# Changing a Nanobody Against a DUF4186 Domain-Containing Protein

The target was a DUF4186 domain-containing protein: MTADDEQQWIAETLTRLQHSAFRAKFVLTDKDRAYARVKGKATIDRHAHEMLRERVGAAEPKNDGKQTPWRGHPVFTSQHATATCCRGCIEKWHHIPKGRELTEAEVNRLADLVMAWIERDLINHPAR

The starting nanobody, numbered sequentially rather than by an antibody scheme: EVQLVESGGGLVQAGGSLRLSCVASGITLSSNFMAWYRQPPGNERDWVATIYKTNIQYADSVKGRFTVSRDNAKNTLYLQMNSLEPEDTATYYCWDVWSDIWGQGTLVTVSS

Structure prediction before any mutation:
Amino acid sequence: MTADDEQQWIAETLTRLQHSAFRAKFVLTDKDRAYARVKGKATIDRHAHEMLRERVGAAEPKNDGKQTPWRGHPVFTSQHATATCCRGCIEKWHHIPKGRELTEAEVNRLADLVMAWIERDLINHPAR
Amino acid sequence: EVQLVESGGGLVQAGGSLRLSCVASGITLSSNFMAWYRQPPGNERDWVATIYKTNIQYADSVKGRFTVSRDNAKNTLYLQMNSLEPEDTATYYCWDVWSDIWGQGTLVTVSS
Repeated sequence: MTADDEQQWIAETLTRLQHSAFRAKFVLTDKDRAYARVKGKATIDRHAHEMLRERVGAAEPKNDGKQTPWRGHPVFTSQHATATCCRGCIEKWHHIPKGRELTEAEVNRLADLVMAWIERDLINHPAR
Repeated sequence: EVQLVESGGGLVQAGGSLRLSCVASGITLSSNFMAWYRQPPGNERDWVATIYKTNIQYADSVKGRFTVSRDNAKNTLYLQMNSLEPEDTATYYCWDVWSDIWGQGTLVTVSS
């Protein structure tokens, strides 16, 4: 996938997610935005990769359907908003089969989607 | 200390062009998620464009007329504005999205 193809996929996917009432309702709290700004993009991106690998990356993650907390980190909110919160959601929305481990390329693609959602939230909610 | 300083604003006739500059110190523009915003007189700030590495996005109102570029050696962000319209009149700001750091702004006035 080229860089242009990935940006198109992200834009189309975020648009599709906005048509779901459930996915469209998510927004970062002021606390989550402050945390994201204090930690910076590189740190939040690393967290997104770690959380995707650790919580949803396995072929059969434990706590099926409950892999991602609702609160406590900007990545968690973004995972719910982008349907990257469980393997069932990832299969339905992003067409990555459950039952096998996510590849590094798949983790990177999902992390990029998660980060793009956070960035749109930050753009739309300047602290000043 | 992190600073962003915009320049290049001025008075221009409709249909004309201007190039804005944003010089950064204390941060490295090539590694940061940067944006151009504008504030028309008496109105709220409007997003214009974002740039991160090679990924650039534009607001629909400026797409095809405005171009963002970056000179990494000069740590400078540019906004090339073509086919200017009176509705483009605003103070233009560069913004570091993740750290929420803004420049002082540069005024662009487009006369009819």

All structures and effects on binding described here were computed, not measured in a laboratory.

## Mutant 1

Changing the binder's asparagine 55 to leucine was expected to lower affinity relative to the starting design, the first baseline. Asn55, in CDR2, had rested against the target's Gln7, whereas the mutant could not be placed reliably. A polar neighbor may have suited that glutamine better.

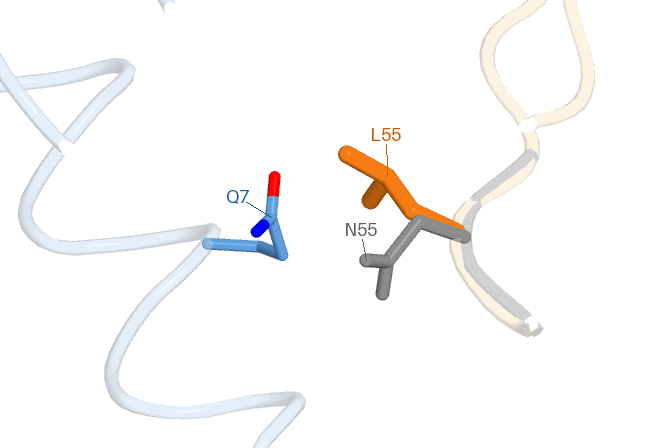
Asparagine 55 (gray) to leucine (orange), overlaid on the baseline pose beside the target's Gln7 (blue). The close-ups each come from a single predicted structure, whose polar contacts are dashed; the text goes by what most predictions agree on, which may be fewer bonds.

## Mutant 2

Predicted affinity after changing tyrosine 52 to tryptophan turned out lower. This CDR2 tyrosine had lain against the target's Lys41. The mutant's pose was uncertain, perhaps because the larger ring was hard to accommodate.

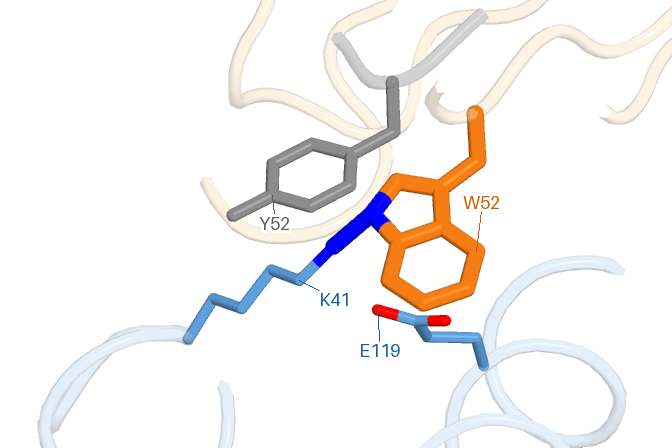
Tyrosine 52 to tryptophan, with the target's Lys41 and Glu119.

## Mutant 3

The phenylalanine 33 to leucine mutant was predicted to perform far better than the baseline. Phe33, in CDR1, had touched the target's Glu119 and Ile123; leucine kept only Glu119. The binder's Tyr37 and Val97 gained contacts with the target's Pro126 and Leu122, respectively, and Asn55 formed a hydrogen bond to Gln7, although Asp100 lost one to the target's Ala127 backbone. The smaller hydrophobic side chain may have let the surfaces settle together. This mutant became the baseline.

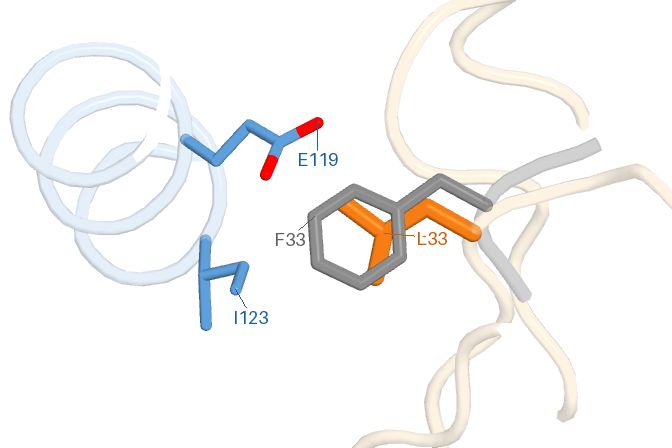
Phenylalanine 33 to leucine, with the target's Glu119 and Ile123.

## Mutant 4

Changing threonine 50 to arginine left a much weaker predicted binder. Both residues at this CDR2 position touched the target's Ile123, but the binder's Asn55 lost its hydrogen bond to Gln7. A long, charged side chain probably fitted poorly beside the hydrophobic isoleucine.

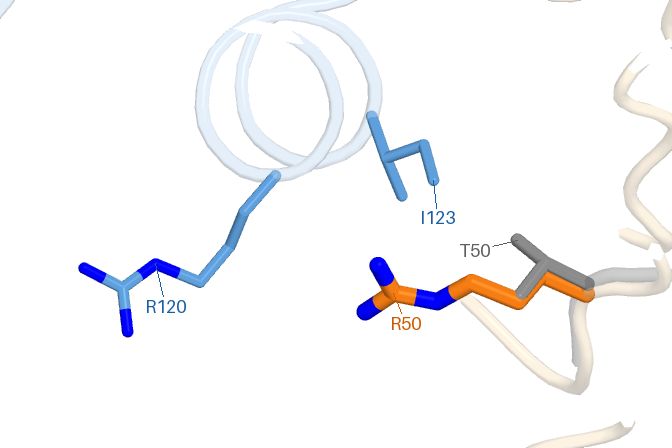
Threonine 50 to arginine, with the target's Arg120 and Ile123.

## Mutant 5

Changing threonine 50 to leucine, tryptophan 95 to valine and tryptophan 98 to histidine was expected to lower affinity sharply. No dependable pose emerged. Thr50 had touched the target's Ile123, and Trp95, in CDR3, had covered Ile123 and Pro126. Trp98, also in CDR3, had nestled among the target's Ala36, Gly40, Lys41, Ile44, Met115, Ile118 and Leu122 while hydrogen bonding to Glu119. Shrinking both tryptophans probably sacrificed much of this packing, though no change was isolated.

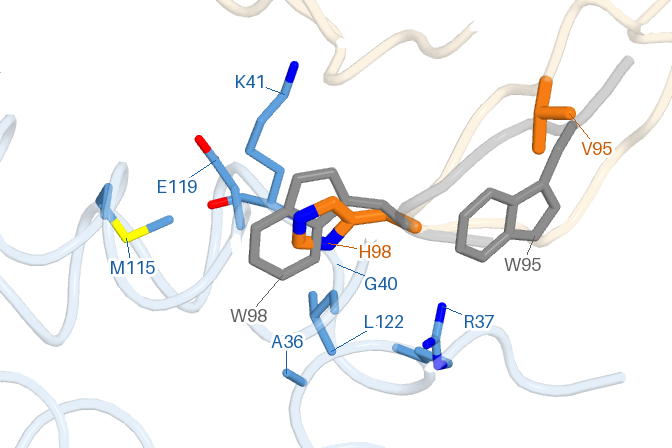
Tryptophan 98 to histidine and tryptophan 95 to valine, with target residues including Met115, Glu119 and Leu122.

## Mutant 6

Computed affinity after changing valine 97 to tyrosine, tryptophan 98 to asparagine and aspartate 100 to tryptophan was far lower. In CDR3, Val97 had made a backbone hydrogen bond to the target's Arg37 and touched Leu122 and Ile123, while Asp100 had met Arg37 and Ala127. The mutant's placement was unresolved; added bulk and the missing Trp98 ring were both plausible causes.

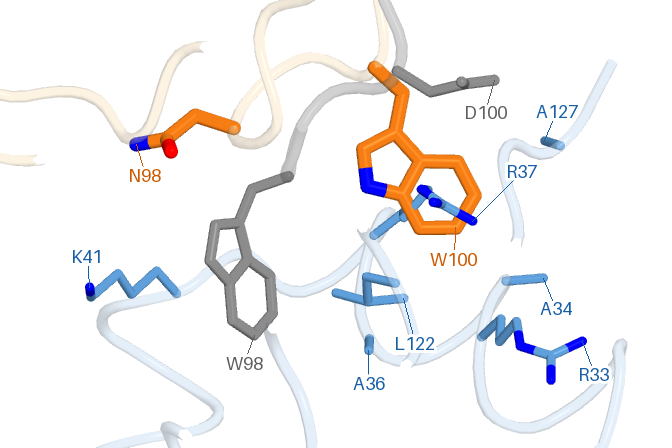
Tryptophan 98 to asparagine and aspartate 100 to tryptophan, overlaid on the baseline pose with target residues including Arg37, Leu122 and Ala127.

## Mutant 7

The leucine 33 to isoleucine mutant performed far worse than the baseline in the predictions. Isoleucine reached the target's Ile123 as well as Glu119, but the binder's Trp47 and Thr50 lost Ile123, and Tyr52 lost Lys41. Branching nearer the backbone may have disturbed the surrounding fit.

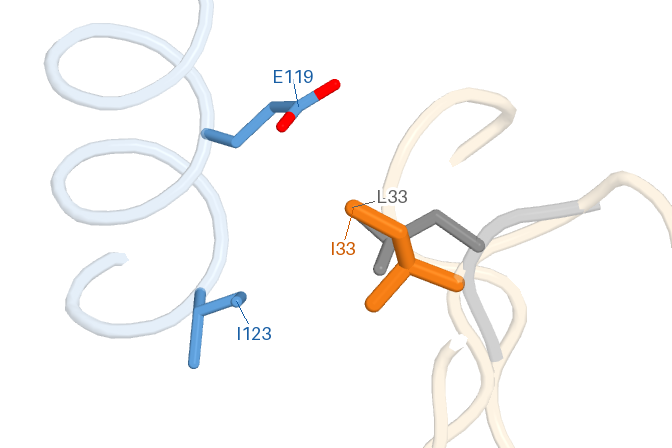
Leucine 33 to isoleucine, with the target's Glu119 and Ile123.

## Mutant 8

Changing tyrosine 52 to leucine and tryptophan 98 to phenylalanine produced a much weaker modelled binder, without a reliable pose. Phenylalanine is smaller than tryptophan and lacks the ring NH available to bond with the target's Glu119. That could explain the decline, but Tyr52's ring against the target's Lys41 had also been removed.

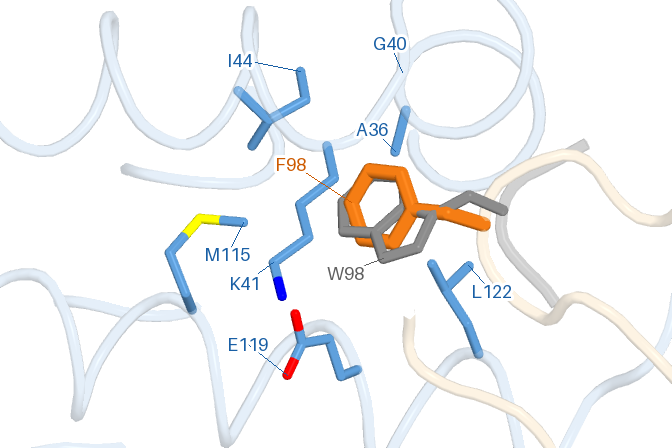
Tryptophan 98 to phenylalanine, with target residues including Ile44, Met115 and Glu119.

## Mutant 9

Changing threonine 28 to isoleucine, asparagine 32 to arginine and glutamine 57 to glutamate was expected to raise affinity. Positions 28 and 32, in CDR1, made no consistent target contact before or after. In CDR2, Glu57 formed a salt bridge with the target's Arg120, where neutral glutamine had lacked a steady partner. This charge pairing was the likeliest explanation, though it was not tested alone. All three changes entered the baseline.

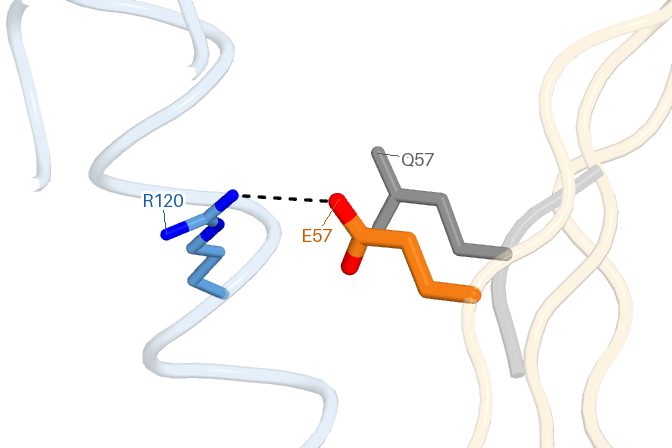
Glutamine 57 to glutamate, with the target's Arg120.

## Mutant 10

Predicted affinity after changing threonine 54 to asparagine was essentially unchanged. Neither residue at this CDR2 position engaged the target steadily, and the binder's Trp98 lost contact with the target's Ile118 at no evident cost. The baseline kept threonine.

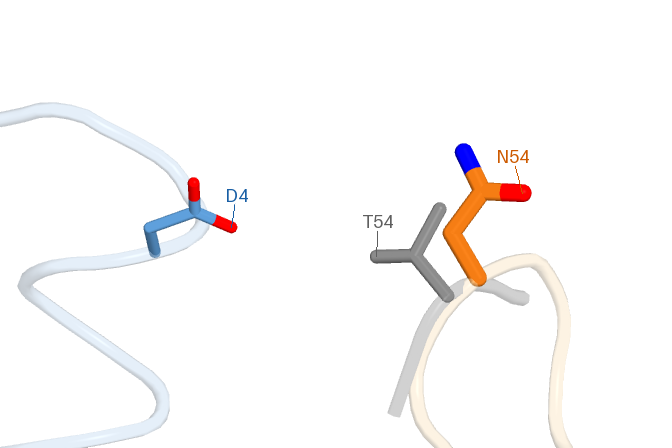
Threonine 54 to asparagine, with the target's Asp4.

## Mutant 11

The serine 30 to alanine mutant was predicted to perform on par with the baseline. This CDR1 position had no lasting target contact in either form, so its hydroxyl appeared dispensable. The change was not kept.

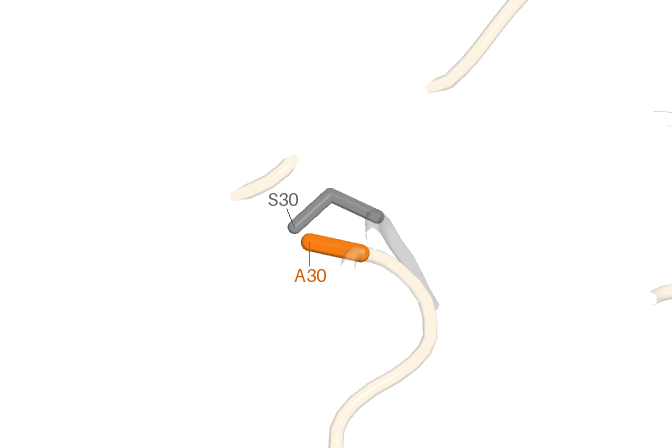
Serine 30 to alanine, with no target residue near enough to draw.

## Mutant 12

Changing tyrosine 52 to glycine and threonine 54 to asparagine gave a stronger predicted binder. Position 52 gave up its packing and hydrogen bond with the target's Lys41, while Asn54 now met the target's Gln7. The binder's Asn55 lost its hydrogen bond to Gln7, and Asp100 gained contact with the target's Arg37. Because Asn54 alone had been neutral, the gain seemed to require glycine, whose flexibility may have let CDR2 resettle. Both changes joined the baseline.

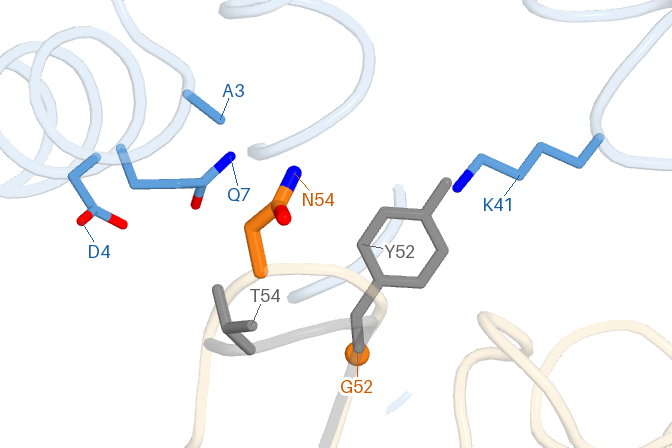
Tyrosine 52 to glycine and threonine 54 to asparagine, with the target's Ala3, Asp4, Gln7 and Lys41.

## Mutant 13

Changing leucine 33 to valine was expected to lower affinity. In this baseline, leucine touched both Glu119 and Ile123 of the target. Valine kept only Glu119, apparently being too short to span the pair.

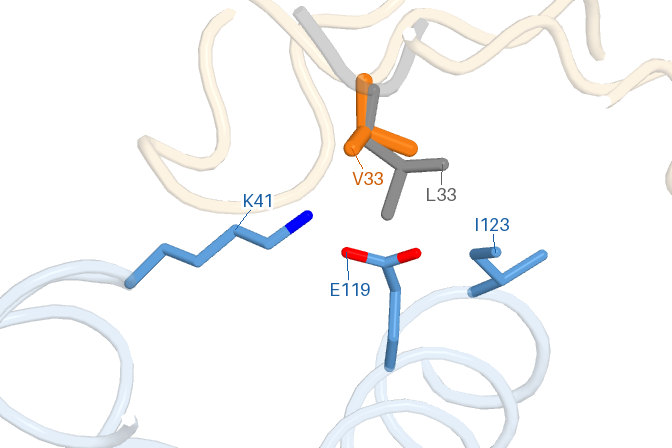
Leucine 33 to valine, with the target's Lys41, Glu119 and Ile123.

## Mutant 14

Modelled affinity after changing leucine 33 to isoleucine, asparagine 54 to phenylalanine and asparagine 55 to glutamate was far lower. Asn54 had rested on the target's Gln7, which Asn55 only grazed. The mutant's contacts could not be assigned, but isoleucine alone had already been costly and probably contributed.

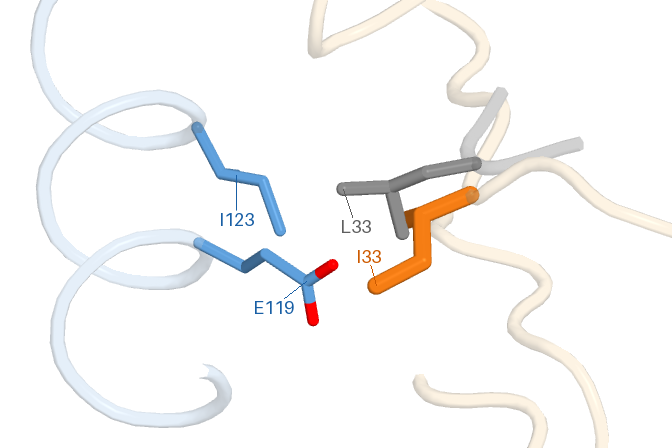
Leucine 33 to isoleucine, with the target's Glu119 and Ile123.

## Mutant 15

The mutant combining tryptophan 95 to valine with tryptophan 98 to glutamine was predicted to fare far worse than the baseline. It found no convincing pose. The smaller side chains presumably could not replace the broad rings against the target's Ile123 and Pro126 and between its helices.

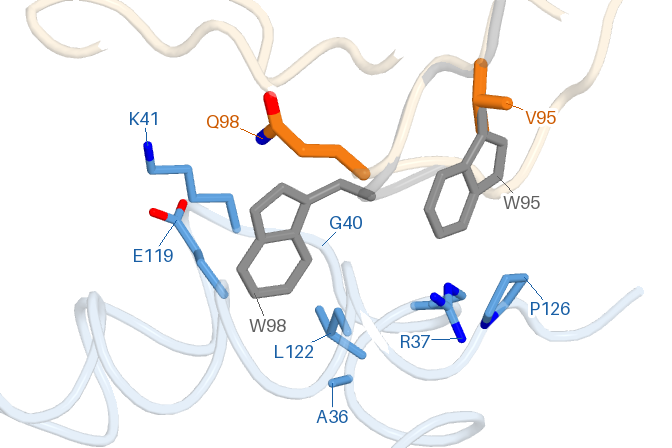
Tryptophan 98 to glutamine and tryptophan 95 to valine, overlaid on the baseline pose with target residues including Glu119, Leu122 and Pro126.

## Mutant 16

Changing leucine 33 to isoleucine, asparagine 54 to serine and asparagine 55 to lysine left a much weaker predicted binder. The binder's Trp47 and position 33 lost the target's Ile123, Ser54 only brushed Gln7, and Lys55 brought a positive charge near the target's Arg120. Poorer packing and repulsion probably outweighed Asp100's regained hydrogen bond to the target's Ala127 backbone.

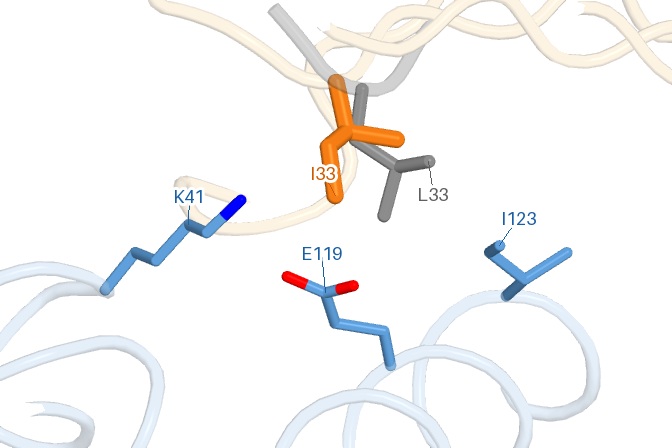
Leucine 33 to isoleucine, with the target's Lys41, Glu119 and Ile123.

## Mutant 17

Changing leucine 33 to lysine and threonine 50 to tryptophan was expected to reduce affinity greatly. Both original residues had touched the target's Ile123, and the mutant could not be positioned with confidence. Although lysine might have paired with the target's Glu119, charge and bulk probably disrupted the packing around Ile123.

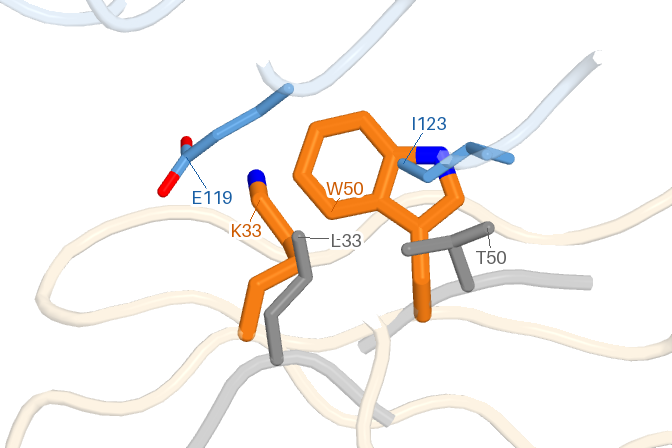
Leucine 33 to lysine and threonine 50 to tryptophan, with the target's Glu119 and Ile123.

## What the predictions favored

The best design was mutant 12, predicted to bind far better than the start: EVQLVESGGGLVQAGGSLRLSCVASGIILSSRLMAWYRQPPGNERDWVATIGKNNIEYADSVKGRFTVSRDNAKNTLYLQMNSLEPEDTATYYCWDVWSDIWGQGTLVTVSS

It carried Ile28, Arg32, Leu33, Gly52, Asn54 and Glu57.

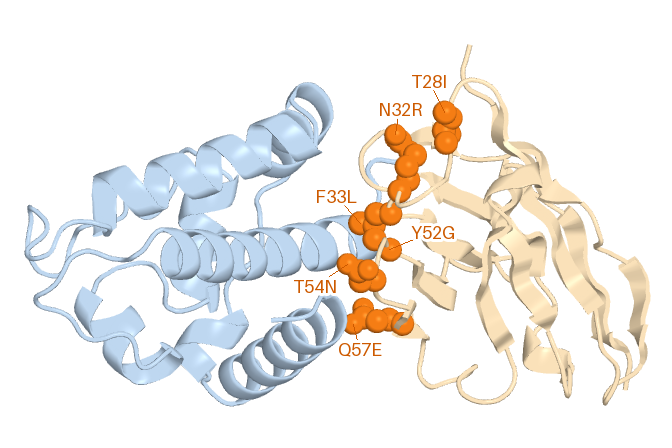
The final complex, with the target pale blue, the binder pale orange and the changed side chains as orange spheres.

The predictions favored keeping large aromatics in the binder's CDR3: Trp98 between the target's helices, hydrogen bonded to Glu119, and Trp95 over Ile123 and Pro126. Every mutant replacing them fared far worse, although neither was changed alone. The binder's Leu33, Trp47, Thr50 and Val97 also surrounded the target's Ile123, whose backbone bonded to the framework's Tyr37. Position 33 did best with leucine, a medium hydrophobic residue branched away from the backbone. In CDR2, the favored combination was glycine at 52, asparagines near the target's Gln7, and a negative charge at 57 facing its Arg120.

The predictions argued against phenylalanine, isoleucine or valine at binder position 33, arginine at 50, tryptophan at 52 and leucine at 55. Combined changes also cautioned against shrinking the CDR3 tryptophans or placing a positive charge beside the target's Arg120.